Shaping a nanobody against a TfoX N-terminal domain-containing protein

Our target is a TfoX N-terminal domain-containing protein from Enterobacterales: MPVYDELTQYILDQIAPLGRFAVRRMFGCTALFHDGLMVLLIDPAGRLFLKTDADSLSRFTAAGCEPFTYTRRGADGTMKAVALSFYTLPDALLEDQEALIAWVRSAIDAAKRADHGKKRAARPPRPAAG

Our starting binder is this nanobody: QVQLVESGGGMVQPGGSLRLSCAASGFTFRLYLMSWVRRAPGKGPEWVSTIDLSGGSTSYADSVKGRFTISRDNAKNTLYLQMNSLKPEDTALYYCTADGGEEDLGNGKEKNYWGQGTQVTVSS

The site consists mostly of strands and loops. Target F27, Y70, V82 and L84 offer a hydrophobic surface, while target R24, R25, K51 and R72 supply positive charge. The nanobody meets them with all three binding loops, CDR1, CDR2 and CDR3. Residues are numbered sequentially along each chain, without an antibody scheme.

All the structures and outcomes here come from computation, with nothing measured in a laboratory. Each variant is built from, and compared with, the best design so far, which we call the baseline.

We begin with L53->I together with N112->Y. Binder L53, in CDR2, rests against target F27, while N112, in CDR3, has no lasting partner. The variant ranks worse, and its placement on the target is uncertain. Isoleucine's branch near the backbone may fit poorly, but we cannot separate the two changes.

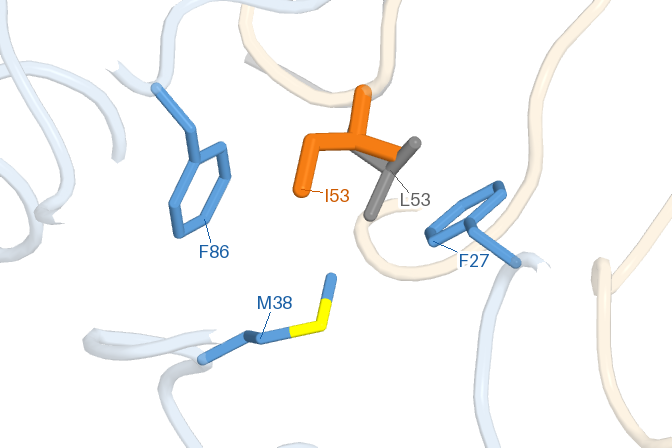
Binder L53->I near target F27, M38 and F86, with the old side chain gray, the new one orange and target residues blue. The close-ups each come from a single predicted structure, whose polar contacts are dashed; a bond that most other predictions lack is treated as absent in the text.

Next comes D52->E in CDR2. The aspartate touches target L84 and hydrogen bonds to both backbone and side chain of target S85. The ranking hardly moves, so we keep aspartate. Glutamate retains the bond to the S85 side chain in a shifted pose. Binder R30 gains a hydrogen bond to the backbone of target G36 as binder S35 loses one to target R72, so gains and losses may cancel.

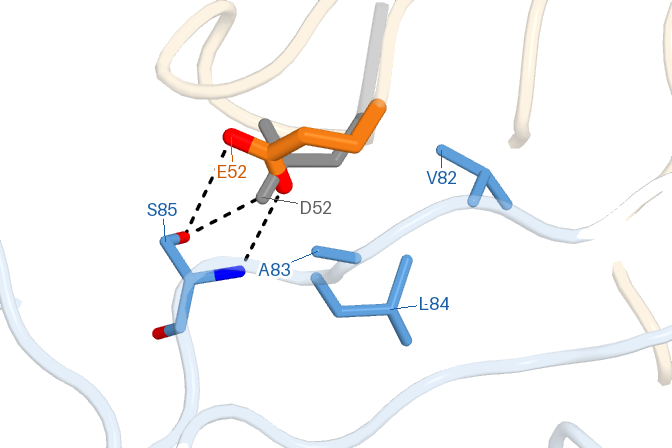
Binder D52->E beside target V82, A83, L84 and S85.

Now take G55->W with G101->H. Binder G55, in CDR2, grazes target K118, and G101, in CDR3, shares a backbone hydrogen bond with target F27. This pair is predicted to bind far worse. No reliable complex emerges, and either new ring could be crowding a close approach.

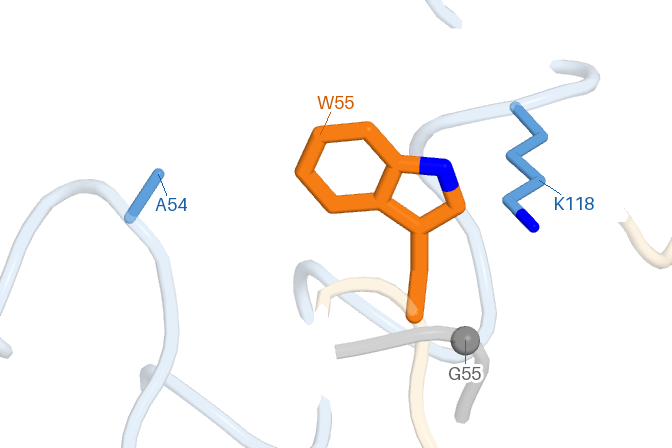
Binder G55->W, laid onto the earlier pose, with target A54 and K118.

In CDR1, L33->W replaces a leucine that lies against target F27, Y70 and L84. The change is computed to be strongly unfavorable. The binder finds no convincing position, perhaps because tryptophan, though hydrophobic, has an unsuitable shape for this patch.

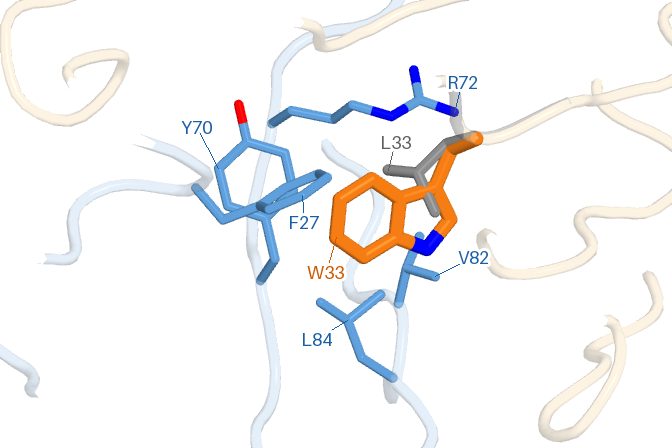
Binder L33->W, laid onto the earlier pose, among target F27, Y70 and L84.

G101->F changes only the glycine whose backbone pairs with target F27. It underperforms badly in silico, leaving no trustworthy contacts to inspect. Glycine permits close approaches and unusual backbone angles, and this loop may depend on either.

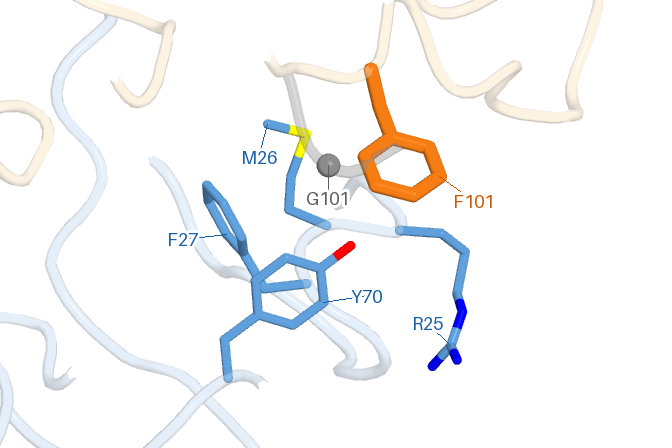
Binder G101->F, laid onto the earlier pose, with target R25, M26, F27 and Y70.

Consider S54->W with G101->W. The CDR2 serine hydrogen bonds to target K51, and the glycine, again, to target F27. Together they are predicted to destabilize the complex greatly. The pose is unresolved. Losing the hydroxyl could matter, but bulk at binder position 101 might be enough by itself.

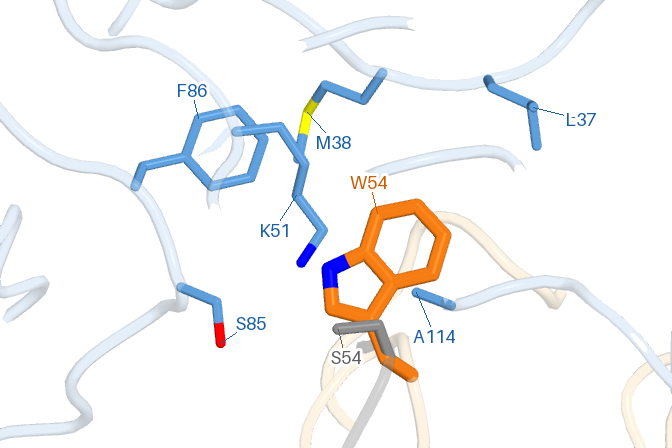
Binder S54->W near target K51, S85 and F86.

With L33->M we return to the leucine touching target F27, Y70 and L84. This variant ranks far worse and cannot be placed with confidence. Methionine is close to leucine in size but unbranched and more flexible, which suggests that shape matters beyond volume.

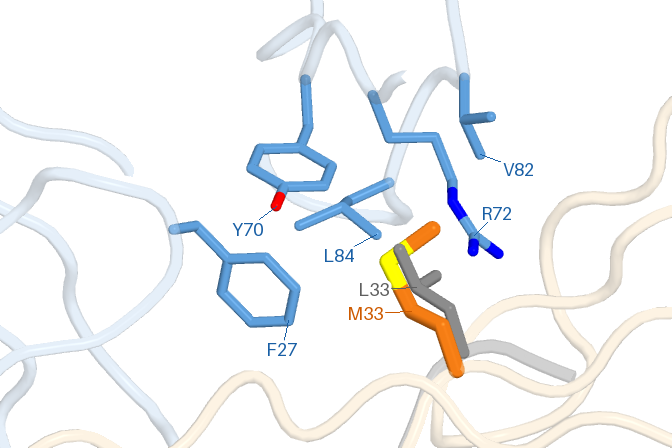
Binder L33->M among target F27, Y70, V82 and L84.

What about L33->V, against the same target residues? It ranks level with the baseline, and leucine stays. Valine keeps target F27 and Y70 and touches V82 in place of L84, while binder R30 gains a hydrogen bond to the backbone of target G36. This compact side chain apparently preserves enough of the packing.

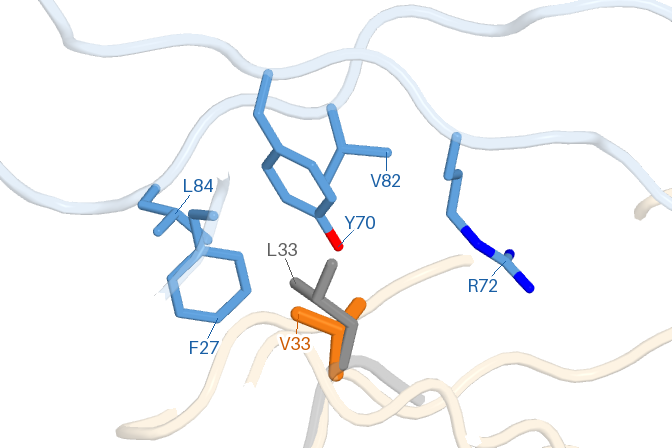
Binder L33->V with target F27, Y70, V82 and L84.

D52->Y replaces the aspartate that engages target L84 and S85. Predicted binding is much worse, with no dependable pose. Since glutamate is tolerated, the position seems to prefer an acidic hydrogen bond acceptor to a large neutral ring.

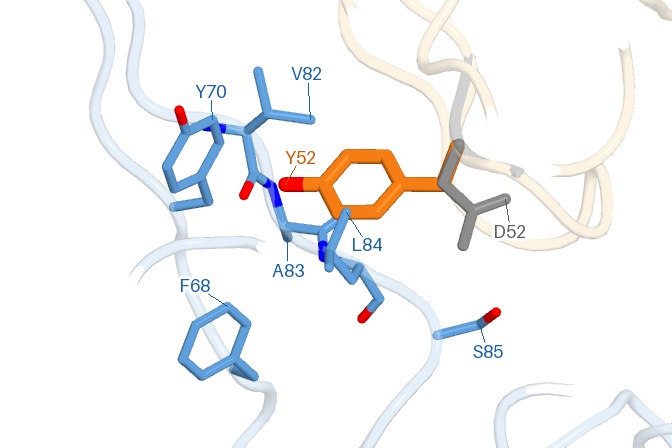
Binder D52->Y, laid onto the earlier pose, near target Y70, L84 and S85.

L53->Y puts an aromatic ring where leucine meets target F27. The variant underperforms in silico, and its geometry is uncertain. Having an aromatic neighbor is apparently not enough, perhaps because the rings lack room to pack.

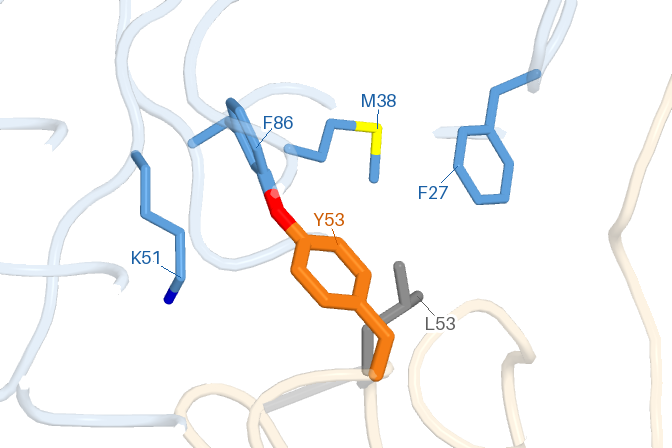
Binder L53->Y with target F27, M38, K51 and F86.

L31->I alters a CDR1 leucine that only brushes target R24, M26, F27 and F33. It is computed to be unfavorable. No clear arrangement emerges, and such light contacts do not explain the loss.

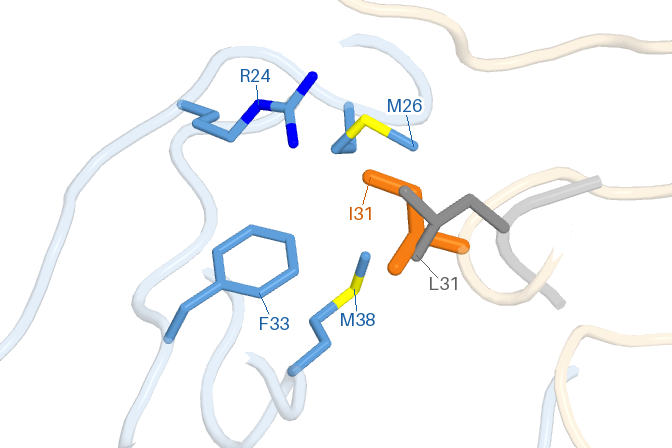
Binder L31->I near target R24, M26, F33 and M38.

G55->Y adds a side chain to the glycine that skims target K118. This ranks far worse, and the binding mode is unsettled. The original contact is slight, so the cost may lie in crowding or in distorting the CDR2 turn.

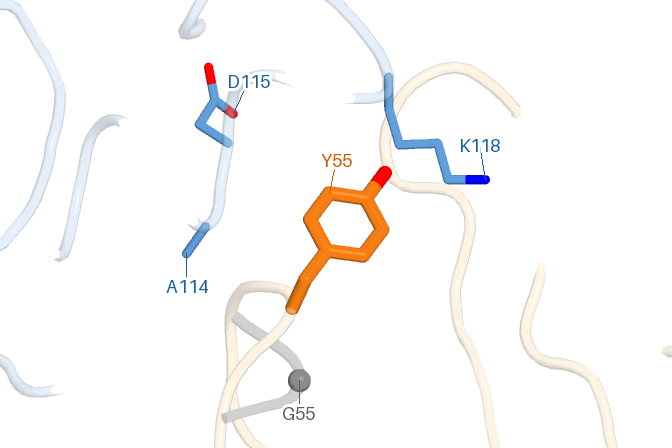
Binder G55->Y beside target A114, D115 and K118.

G101->Q brings a flexible, polar side chain to the backbone contact with target F27. It is predicted to bind worse, though less severely than the variants with rings here. Again we have no credible pose, and the pattern suggests that this spot suits having no side chain.

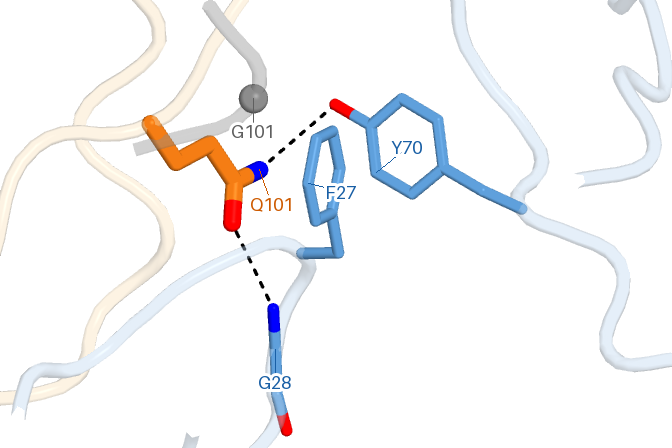
Binder G101->Q with target F27, G28 and Y70.

Still working from the starting design, we come to G108->R, at a CDR3 glycine with no persistent target contact. This variant ranks better and becomes the baseline. The arginine has no steady partner either, so the contacts leave the gain unexplained.

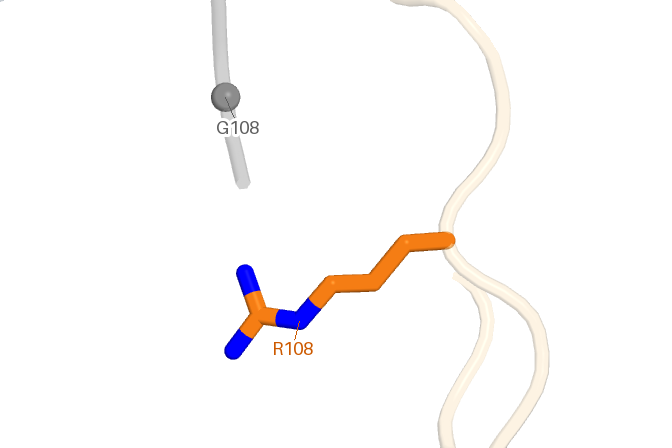
Binder G108->R, with the old binder laid onto the new pose and no target residue close enough to draw.

S57->G removes a CDR2 side chain from a position that hydrogen bonds to the backbone of target A83 and leans on L84. It is predicted to destabilize the complex, so serine stays. Glycine only grazes target A83 and S85, and binder S54 loses a hydrogen bond to target S85. Binder S57 probably helps hold the loop against this stretch.

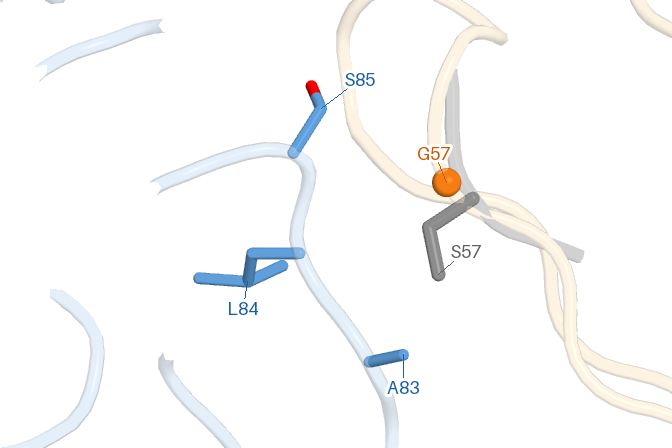
Binder S57->G beside target A83, L84 and S85.

D99->E lengthens the CDR3 acid that lies against target R72 and forms a salt bridge with it. The variant outperforms the baseline in silico, and we carry it forward with R108. Glutamate keeps both interactions as the pose shifts, although binder S35 loses its hydrogen bond to target R72. The extra reach may let the charges pair more comfortably.

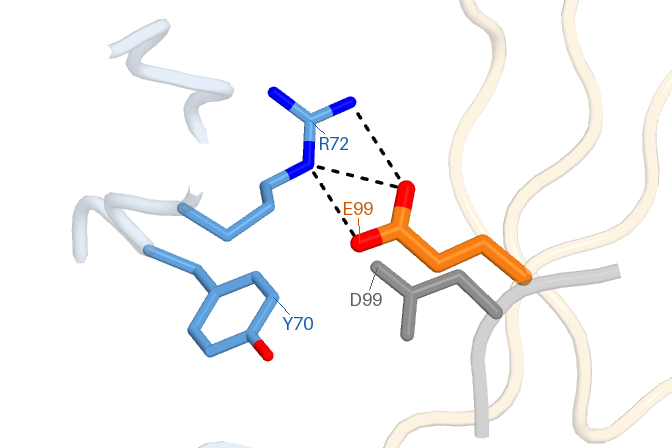
Binder D99->E with target Y70 and R72.

Now we combine L31->N and L53->D. In the current baseline, these leucines contact target F33 and F27, respectively. The pair is predicted to bind far better, and both changes are kept. Binder N31 nestles against target M26, F33 and M38, while D53 forms a salt bridge with target K51 and touches F86.

The pose also moves. Binder D52 joins in pairing with target K51, and binder R30 makes a salt bridge with target D115. The backbone bond to target F27 passes from binder G101 to G100, and binder E102 lets go of target R24 and M26. Placing acids around the lysine is a plausible source of the gain, and neither isoleucine nor tyrosine at position 53 offers that charge. Still, neither change appears alone, so the credit belongs to the pair.

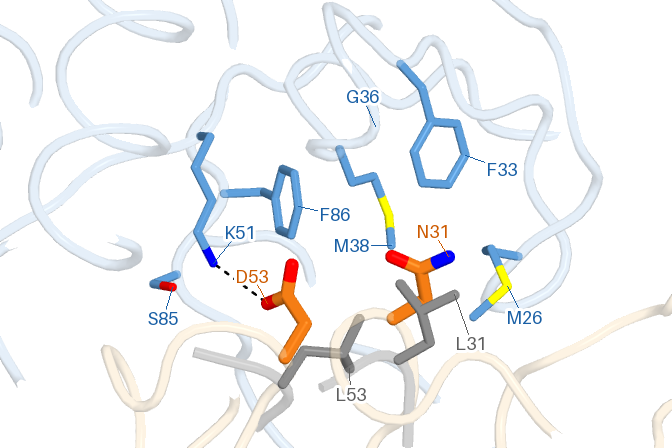
Binder L31->N and L53->D with target M26, F33, M38, K51 and F86.

From there, take L33->I with D104->N. Binder L33 now sits against target F27, Y70 and V82, while D104, in CDR3, has no regular partner. The result ranks far worse and is set aside. Isoleucine keeps those neighbors and adds target L84, and in the shifted pose binder W47 meets target K80 and binder T50 hydrogen bonds to target R72. But binder D52 loses its salt bridge to target K51, its contact with L84 and its bond to the S85 backbone. Those losses probably outweigh the additions, though either change could be responsible.

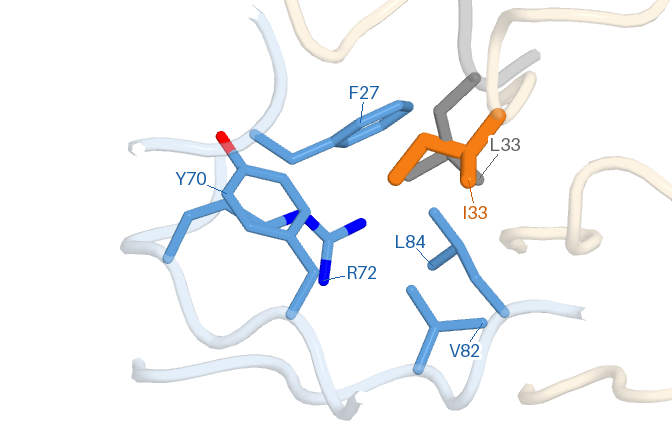
Binder L33->I among target F27, Y70, R72, V82 and L84.

The best design overall carries L31->N, L53->D, D99->E and G108->R. It ranks far better than the start, and its interface is predicted with confidence.

Here is its sequence: QVQLVESGGGMVQPGGSLRLSCAASGFTFRNYLMSWVRRAPGKGPEWVSTIDDSGGSTSYADSVKGRFTISRDNAKNTLYLQMNSLKPEDTALYYCTAEGGEEDLGNRKEKNYWGQGTQVTVSS

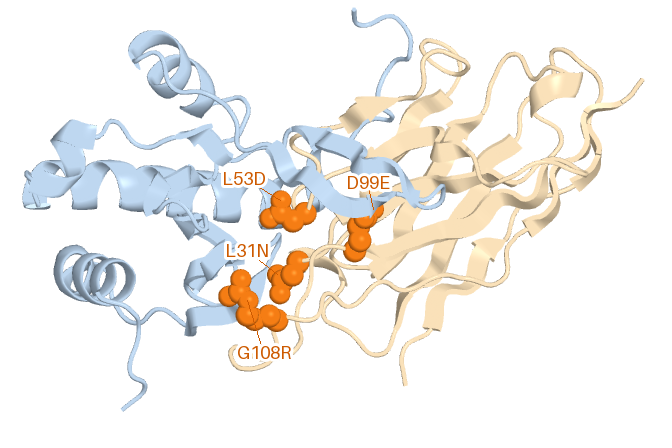
The whole final complex, with the target pale blue, the binder pale orange and side chains that differ from the start as orange spheres.

So what does this target want? The predictions favor an acidic, polar CDR2, with binder D52, D53 and S54 gathered around target K51, and binder D52, S54 and S57 hydrogen bonding along target A83 and S85. They favor N31, in company with D53, against target M26, F33 and M38. Further salt bridges join binder E99 to target R72, R30 to target D115 and E102 to target R25. Binder R108 is favored for reasons the contacts do not reveal, and it ends up near the like charge of target R25.

Against target F27 and Y70, the predictions favor leucine at binder position 33, with valine tolerated in the starting design. Beside it, a CDR3 glycine pairs with the backbone of target F27. They argue against tryptophan or methionine at binder position 33, tyrosine at 52, 53 or 55, isoleucine at 31, removing the serine at 57, and every replacement tried for G101. Overall, the modelled interface rewards matched charges and a close fit, and every variant that adds an aromatic ring ranks worse.